Scientist: The starting design is a nanobody against a cupin domain protein from Peptoniphilus.

Target: MNPLFKGGDVATLKELITYEADTVAKKEIASNAGMKLILMAFDTGEKLSPHRAPANAILTILEGEGKVDYEGDAHELKAGDMIYFEEGGLHSVEAKGKMKMALMLMA

Nanobody: EVQLVESGGRLVRTGGSLRLSCAASGDTSSIDVMGWFRQAPGKEREVVAEIILILGLAWHADFVKGRFTISRDNAKNTVYLQMNSLKPEDTAVYYCAALTDPLKQPGQYHWGQGTQVTVSS

Structure prediction before any mutation:
Amino acid sequence: MNPLFKGGDVATLKELITYEADTVAKKEIASNAGMKLILMAFDTGEKLSPHRAPANAILTILEGEGKVDYEGDAHELKAGDMIYFEEGGLHSVEAKGKMKMALMLMA
Amino acid sequence: EVQLVESGGRLVRTGGSLRLSCAASGDTSSIDVMGWFRQAPGKEREVVAEIILILGLAWHADFVKGRFTISRDNAKNTVYLQMNSLKPEDTAVYYCAALTDPLKQPGQYHWGQGTQVTVSS
Repeated sequence: MNPLFKGGDVATLKELITYEADTVAKKEIASNAGMKLILMAFDTGEKLSPHRAPANAILTILEGEGKVDYEGDAHELKAGDMIYFEEGGLHSVEAKGKMKMALMLMA
Repeated sequence: EVQLVESGGRLVRTGGSLRLSCAASGDTSSIDVMGWFRQAPGKEREVVAEIILILGLAWHADFVKGRFTISRDNAKNTVYLQMNSLKPEDTAVYYCAALTDPLKQPGQYHWGQGTQVTVSS
């Protein structure tokens, strides 16, 4: 287990990552053999181009809004929303303004 | 403009290994995704593996899982395809591909010229 946290720690996920100008910031905050939890912060207008999911995954919006295309269908997401990706699923992510999200990969 | 140059394709025996390289040059700051495709004679080009560069995360097609691994040089826009346990069915021209920012559509890639991999019995 990644030792970033110890038992009993309480964190607000969106506060663990800060925006970086004109890019997508990322921070892996937990991992083990079966999962990774990665935070991402998108400056206004940033995106992830279409690509295939490396594993089954849950994408959760932590703040702001974004658009996710998944296998040809567009989804508008806001804070509190999640979308599930199957491994190999073709998707893209686009921030509408500044946006933070959590990506959990599950082996 | 993005230019992709593959190298490393050659003749190998069944069960052998081979490492392909793809170096990207030109306007490489716009590259978001790199991948490997292959095309055997008389067949359609098919995706083998891809990696999203900002995350360093890879996906592999089922027909190569456990045998091929895509990876990248952290300091460069260079990707590799490590090919192990090669089979005659892996014989193909292997193409490097890159998807560039901004707003490229799915399936719109820049392509290299390809490198021939031949696996003999």

Numbering is sequential along each chain. How does the binder sit?

Colleague: All the structures, gains, losses and neutral effects here are computed estimates, not measurements. CDR1 and CDR3 lie along the target's K47 to H51 stretch. CDR2 meets target H51, R52 and P54 and reaches a nonpolar patch of V24, I38 and M40. Framework K65 forms a salt bridge with target E87.

Scientist: The edits are all in the binder, each made on the best design so far, the incumbent. What does I52→Y do in CDR2?

Colleague: I52 rests against target H51. Tyrosine is predicted to diminish binding sharply, and no reliable pose emerges. Its ring may be too large for the space.

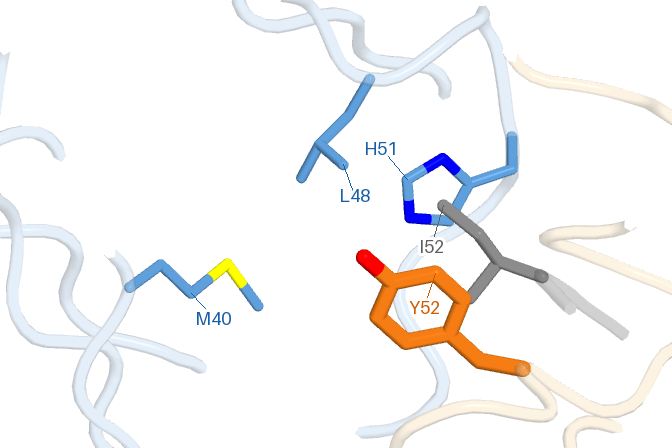
I52→Y near target M40, L48 and H51, with the old side chain gray, the new one orange and target residues blue. In every panel, a dashed line is a polar contact in that particular model; the discussion ignores those that don't recur across predictions.

Scientist: And D32→K/L57→K?

Colleague: D32 in CDR1 hydrogen-bonds to target S49, and L57 in CDR2 touches target P54. The pair is computed to be very unfavorable, leaving the binder's placement uncertain. Losing the hydrogen bond or adding positive charge could each contribute.

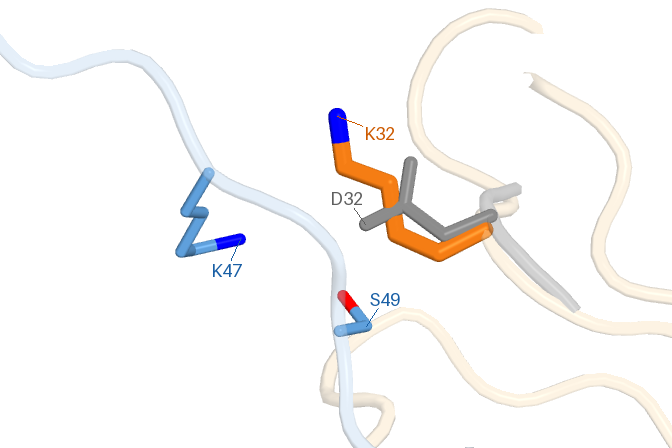
D32→K, superimposed on the earlier pose, beside target K47 and S49.

Scientist: What about D101→N in CDR3?

Colleague: D101 makes a salt bridge with target K47. The edit is predicted to boost binding and is carried forward. Asparagine lies against K47 and hydrogen-bonds to both its side chain and backbone, while binder I54 gains target M40. Unlike aspartate, an amide can donate hydrogen bonds as well as accept them, which probably suits this loop.

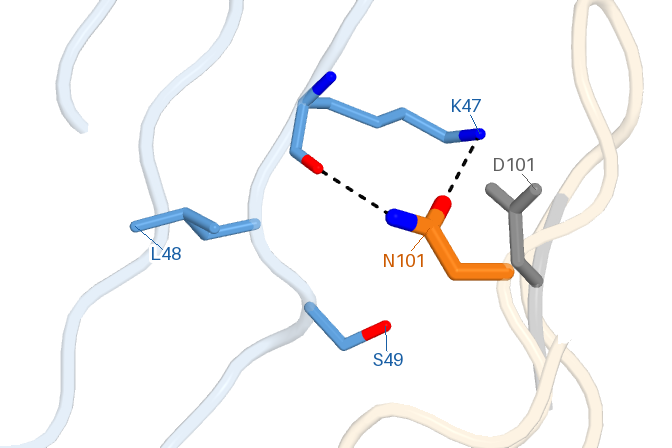
D101→N beside target K47, L48 and S49.

Scientist: How does L57→T fare?

Colleague: It replaces the leucine touching target P54 and is predicted to be harmless, though no improvement, so the incumbent stays. Threonine still reaches P54, which may be enough, and binder I52 picks up target L48.

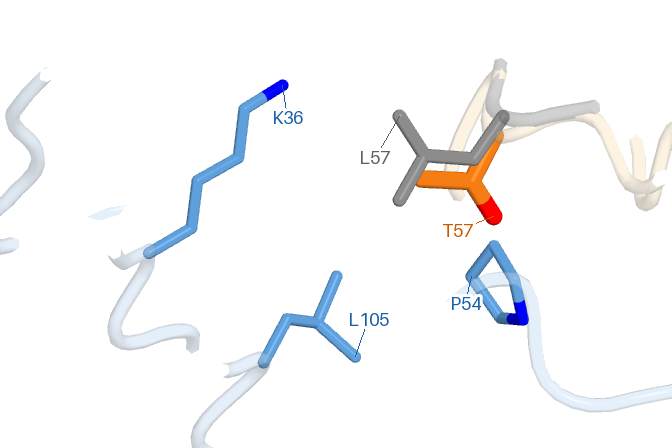
L57→T near target K36, P54 and L105.

Scientist: What happens with A58→N/N101→D?

Colleague: A58 in CDR2 only grazes target P54, while N101 hydrogen-bonds to target K47. The predicted effect is strongly negative. N58 remains peripheral, and D101 merely brushes K47 and S49. The lost hydrogen bonds are a plausible cause, though N58 may contribute.

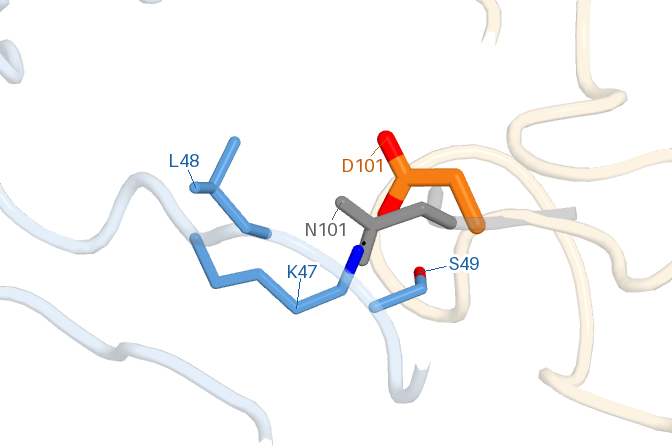
N101→D beside target K47, L48 and S49.

Scientist: And I52→S/L99→V?

Colleague: I52 contacts target H51, and L99 in CDR3 covers target S49 and P50. This variant is predicted to be very harmful. Serine makes no lasting contact, and valine keeps only S49. Binder I54 loses target V24 and M40, although L55 gains target L103. Shortening both side chains probably leaves the interface underfilled.

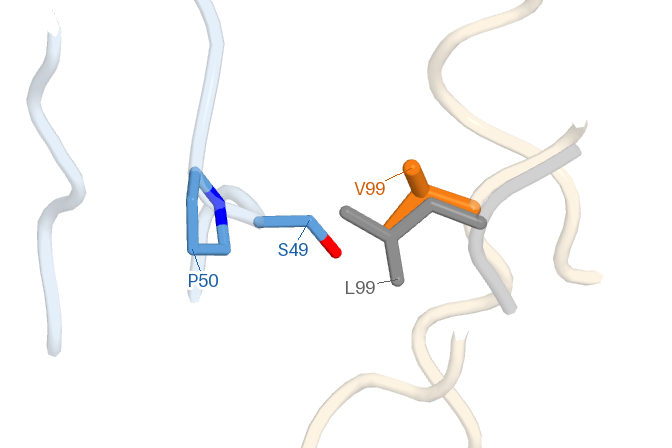
L99→V beside target S49 and P50.

Scientist: What does P102→W do in CDR3?

Colleague: The backbone of P102 hydrogen-bonds to target K47. Tryptophan is computed to be highly unfavorable, with no dependable pose. Proline's rigidity may shape the loop, or the large ring may not fit.

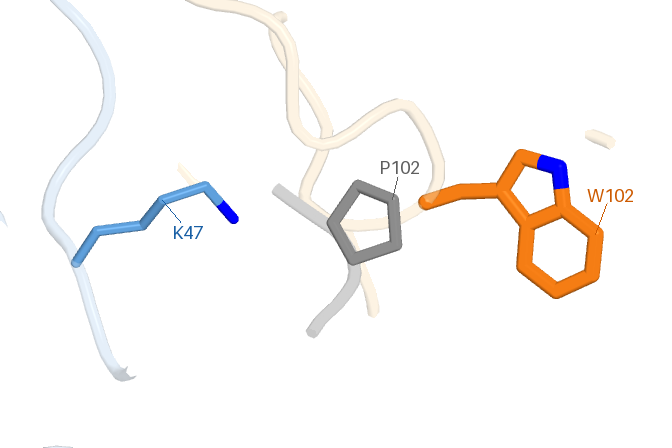
P102→W, superimposed on the earlier pose, beside target K47.

Scientist: How about L57→W?

Colleague: Leucine touches target P54, and this replacement is predicted to diminish binding. Tryptophan adds target I38, M40, L103 and L105, but binder I54 loses M40 and L55 loses I38. The ring seems to gain its contacts at its neighbors' expense.

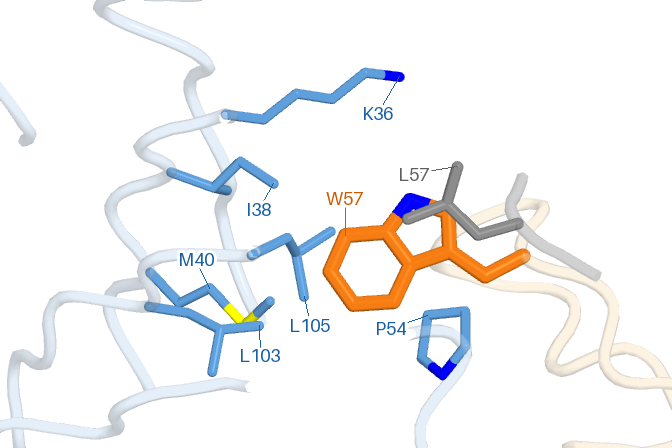
L57→W among target I38, M40, P54, L103 and L105.

Scientist: What about I52→L/L103→R?

Colleague: I52 leans on target H51, while the binder's L103, in CDR3, skims target D22 and T44 through E46. The pair is predicted to be helpful and becomes the incumbent. L52 keeps H51, and R103 forms a salt bridge with E46 and a hydrogen bond to the T44 backbone. Binder L55 and L57 gain target K26 and L105, respectively. Arginine plausibly suits the acidic patch, but neither edit is tested alone.

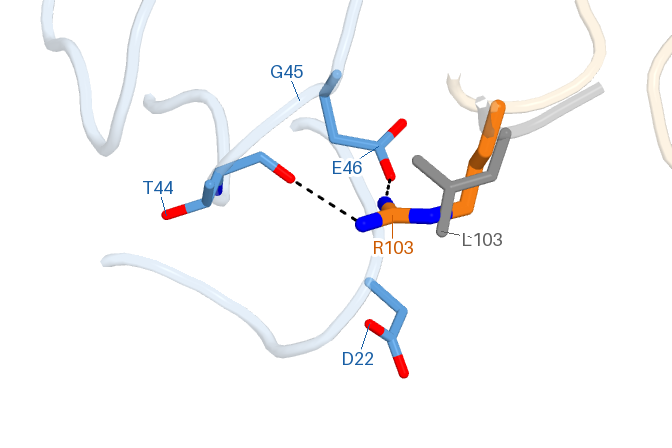
Binder L103→R near target D22, T44, G45 and E46.

Scientist: And L57→F?

Colleague: L57 now touches target P54 and L105. The predicted effect is neutral, so leucine stays. Phenylalanine adds target I38 and L103, while binder V33 loses target H51 and I54 loses target M40. These changes may cancel.

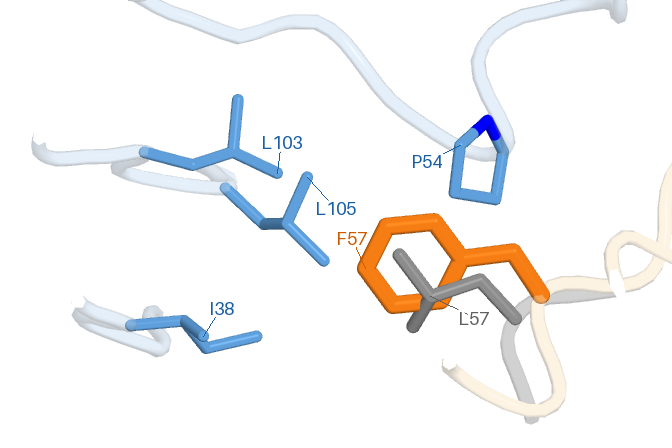
L57→F among target I38, P54, L103 and L105.

Scientist: What does T100→R do in CDR3?

Colleague: T100 hardly reaches target S49. Predicted binding is essentially unchanged, and the edit is not kept. Arginine is just as marginal, apparently finding no partner.

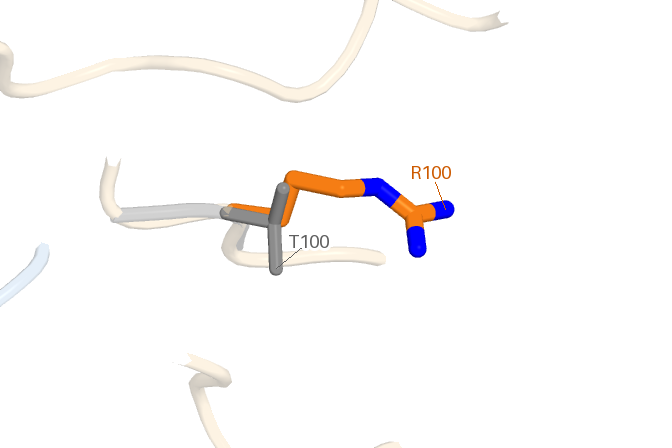
T100→R, with no target residue close enough to draw.

Scientist: How does G107→P fare, also in CDR3?

Colleague: G107 has no consistent contact with the target. Proline is computed to be favorable and joins the incumbent. Its ring nestles against target K47, S49 and P50, adding contact surface and perhaps stiffening the loop.

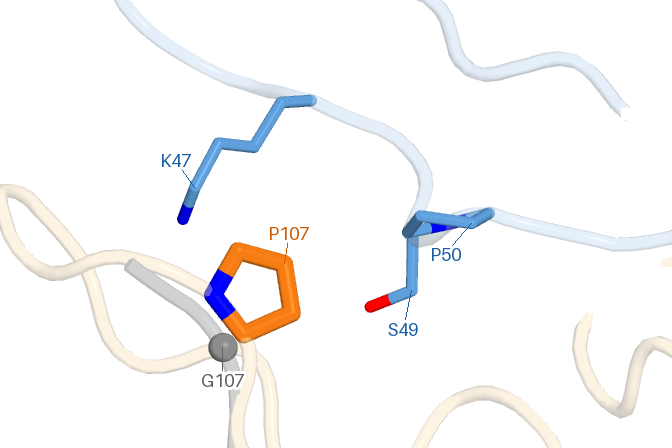
G107→P beside target K47, S49 and P50.

Scientist: And W59→M/N101→Y?

Colleague: W59 in CDR2 spans target R52, A53, P54 and G88, and N101 hydrogen-bonds to target K47. Together the edits are predicted to diminish binding greatly. Methionine loses G88. Tyrosine lies along K47, S49 and P50 but hydrogen-bonds only through its backbone. Either loss could matter, as could the loosening seen around binder D32, I54 and L55.

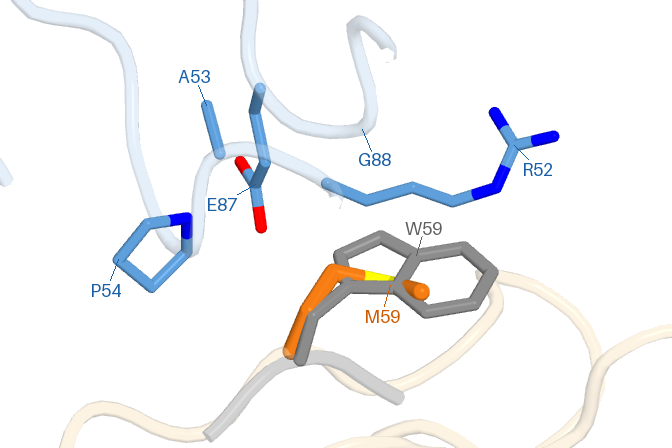
W59→M near target R52, A53, P54 and G88.

Scientist: What about R103→S?

Colleague: In the incumbent, R103 forms salt bridges with target D22 and E46 and bonds to the T44 backbone. Serine is predicted to be harmless, without displacing arginine. It hydrogen-bonds to E46, while binder K104 takes over the D22 salt bridge, which probably compensates.

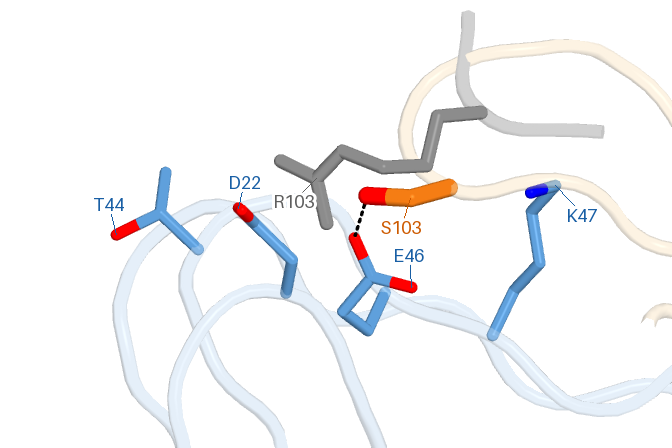
R103→S near target D22, T44, E46 and K47.

Scientist: What happens with N101→S?

Colleague: N101 bonds to the backbone and side chain of target K47. The predicted effect is negative. Serine still touches K47 but hydrogen-bonds to target S49 instead, and binder P107 loses K47. It is probably too short to reproduce the amide's bonds.

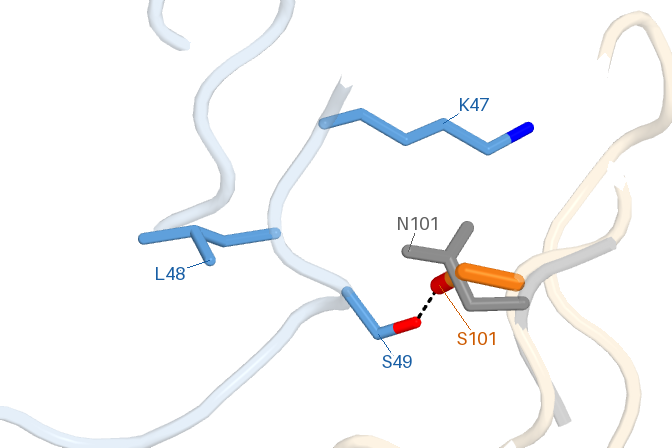
N101→S beside target K47, L48 and S49.

Scientist: And I54→Y in CDR2?

Colleague: I54 contacts target V24, K26 and M40, and its backbone bonds to K26. Tyrosine is computed to be unfavorable. It keeps all of these and adds hydrogen bonds to the target backbone from V24 to K26, so the contacts don't explain the result.

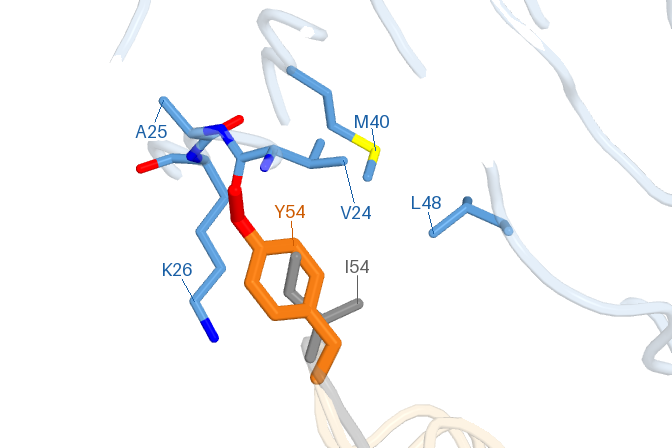
I54→Y among target V24, A25, K26 and M40.

Scientist: What does E50→Y do in CDR2?

Colleague: E50 lies against target R52 and hydrogen-bonds to its backbone. The edit is predicted to be severely harmful, and the complex has no trustworthy pose. A bulky ring probably cannot stand in for the carboxylate.

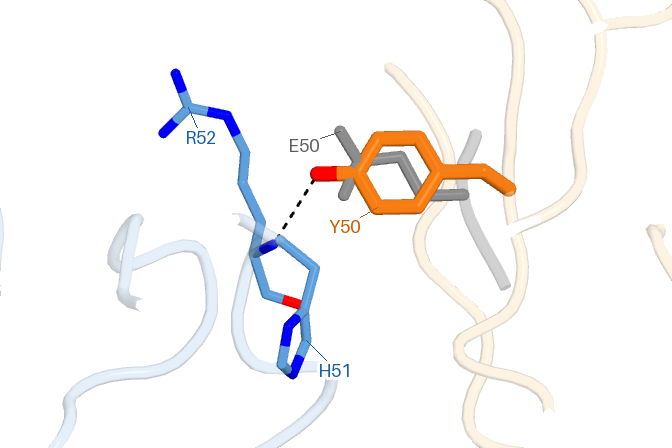
E50→Y beside target H51 and R52.

Scientist: How about D32→P?

Colleague: D32 hydrogen-bonds to both the side chain and backbone of target S49. Proline is predicted to diminish binding steeply. It still touches S49 but makes neither bond, the likely cause. Elsewhere, binder V33 loses target H51, and R103 comes close to the like-charged target K47.

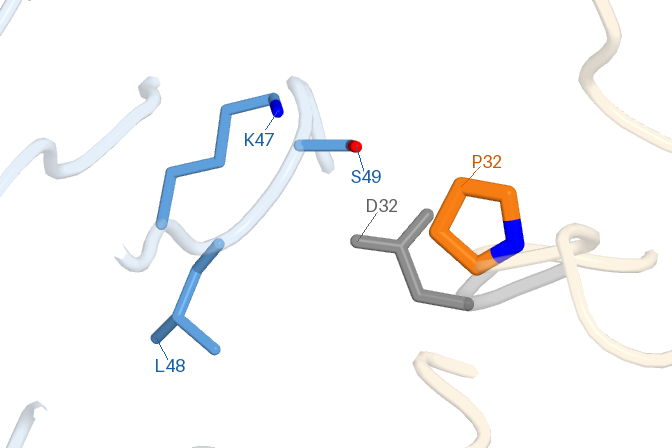
D32→P beside target K47, L48 and S49.

Scientist: And L57→M?

Colleague: L57 sits against target P54 and L105. Methionine is computed to be neutral, and the incumbent stands. It keeps both contacts, which seems sufficient even though binder W59 loses P54.

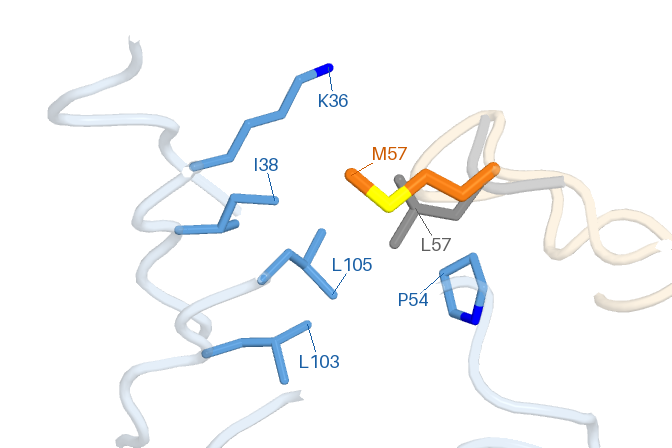
L57→M near target I38, P54, L103 and L105.

Scientist: Which design comes out best overall?

Colleague: The one carrying I52→L/D101→N/L103→R/G107→P. It is predicted to bind far better than the start, with a confidently modelled interface.

Its sequence: EVQLVESGGRLVRTGGSLRLSCAASGDTSSIDVMGWFRQAPGKEREVVAEILLILGLAWHADFVKGRFTISRDNAKNTVYLQMNSLKPEDTAVYYCAALTNPRKQPPQYHWGQGTQVTVSS

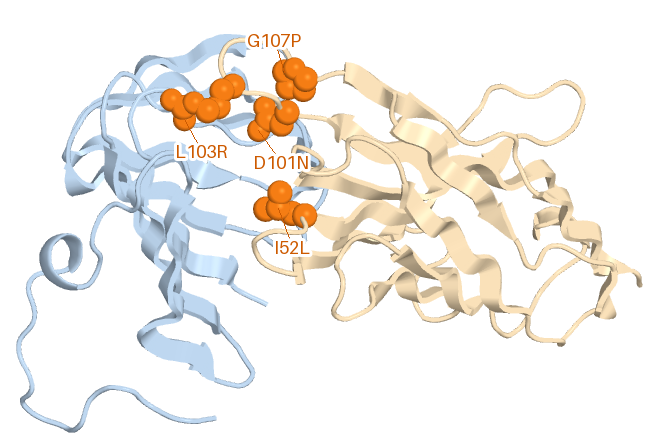
The whole final complex, with the target pale blue, the binder pale orange and side chains that differ from the start as orange spheres.

Scientist: So what does this target want from a binder?

Colleague: The predictions favor hydrogen bonds and close packing along target K47 to R52. On the binder, that means aspartate at 32 for S49, glutamate at 50 for the R52 backbone, asparagine at 101 for K47, and prolines at 102 and 107. They favor medium aliphatic side chains at 52 and 54, with L55 sharing the nonpolar patch. Keeping L99 and W59 also looks sensible, though that evidence comes from paired edits. Facing target D22 and E46, binder position 103 takes arginine or serine about equally well.

Position 57 tolerates threonine, methionine or phenylalanine, and 100 tolerates arginine, all without gain. The predictions argue against tyrosine at 50, 52 or 54, tryptophan at 57 or 102, and giving up the side-chain hydrogen bonds at 32 or 101. A larger side chain that touches more of the target does not necessarily improve predicted binding.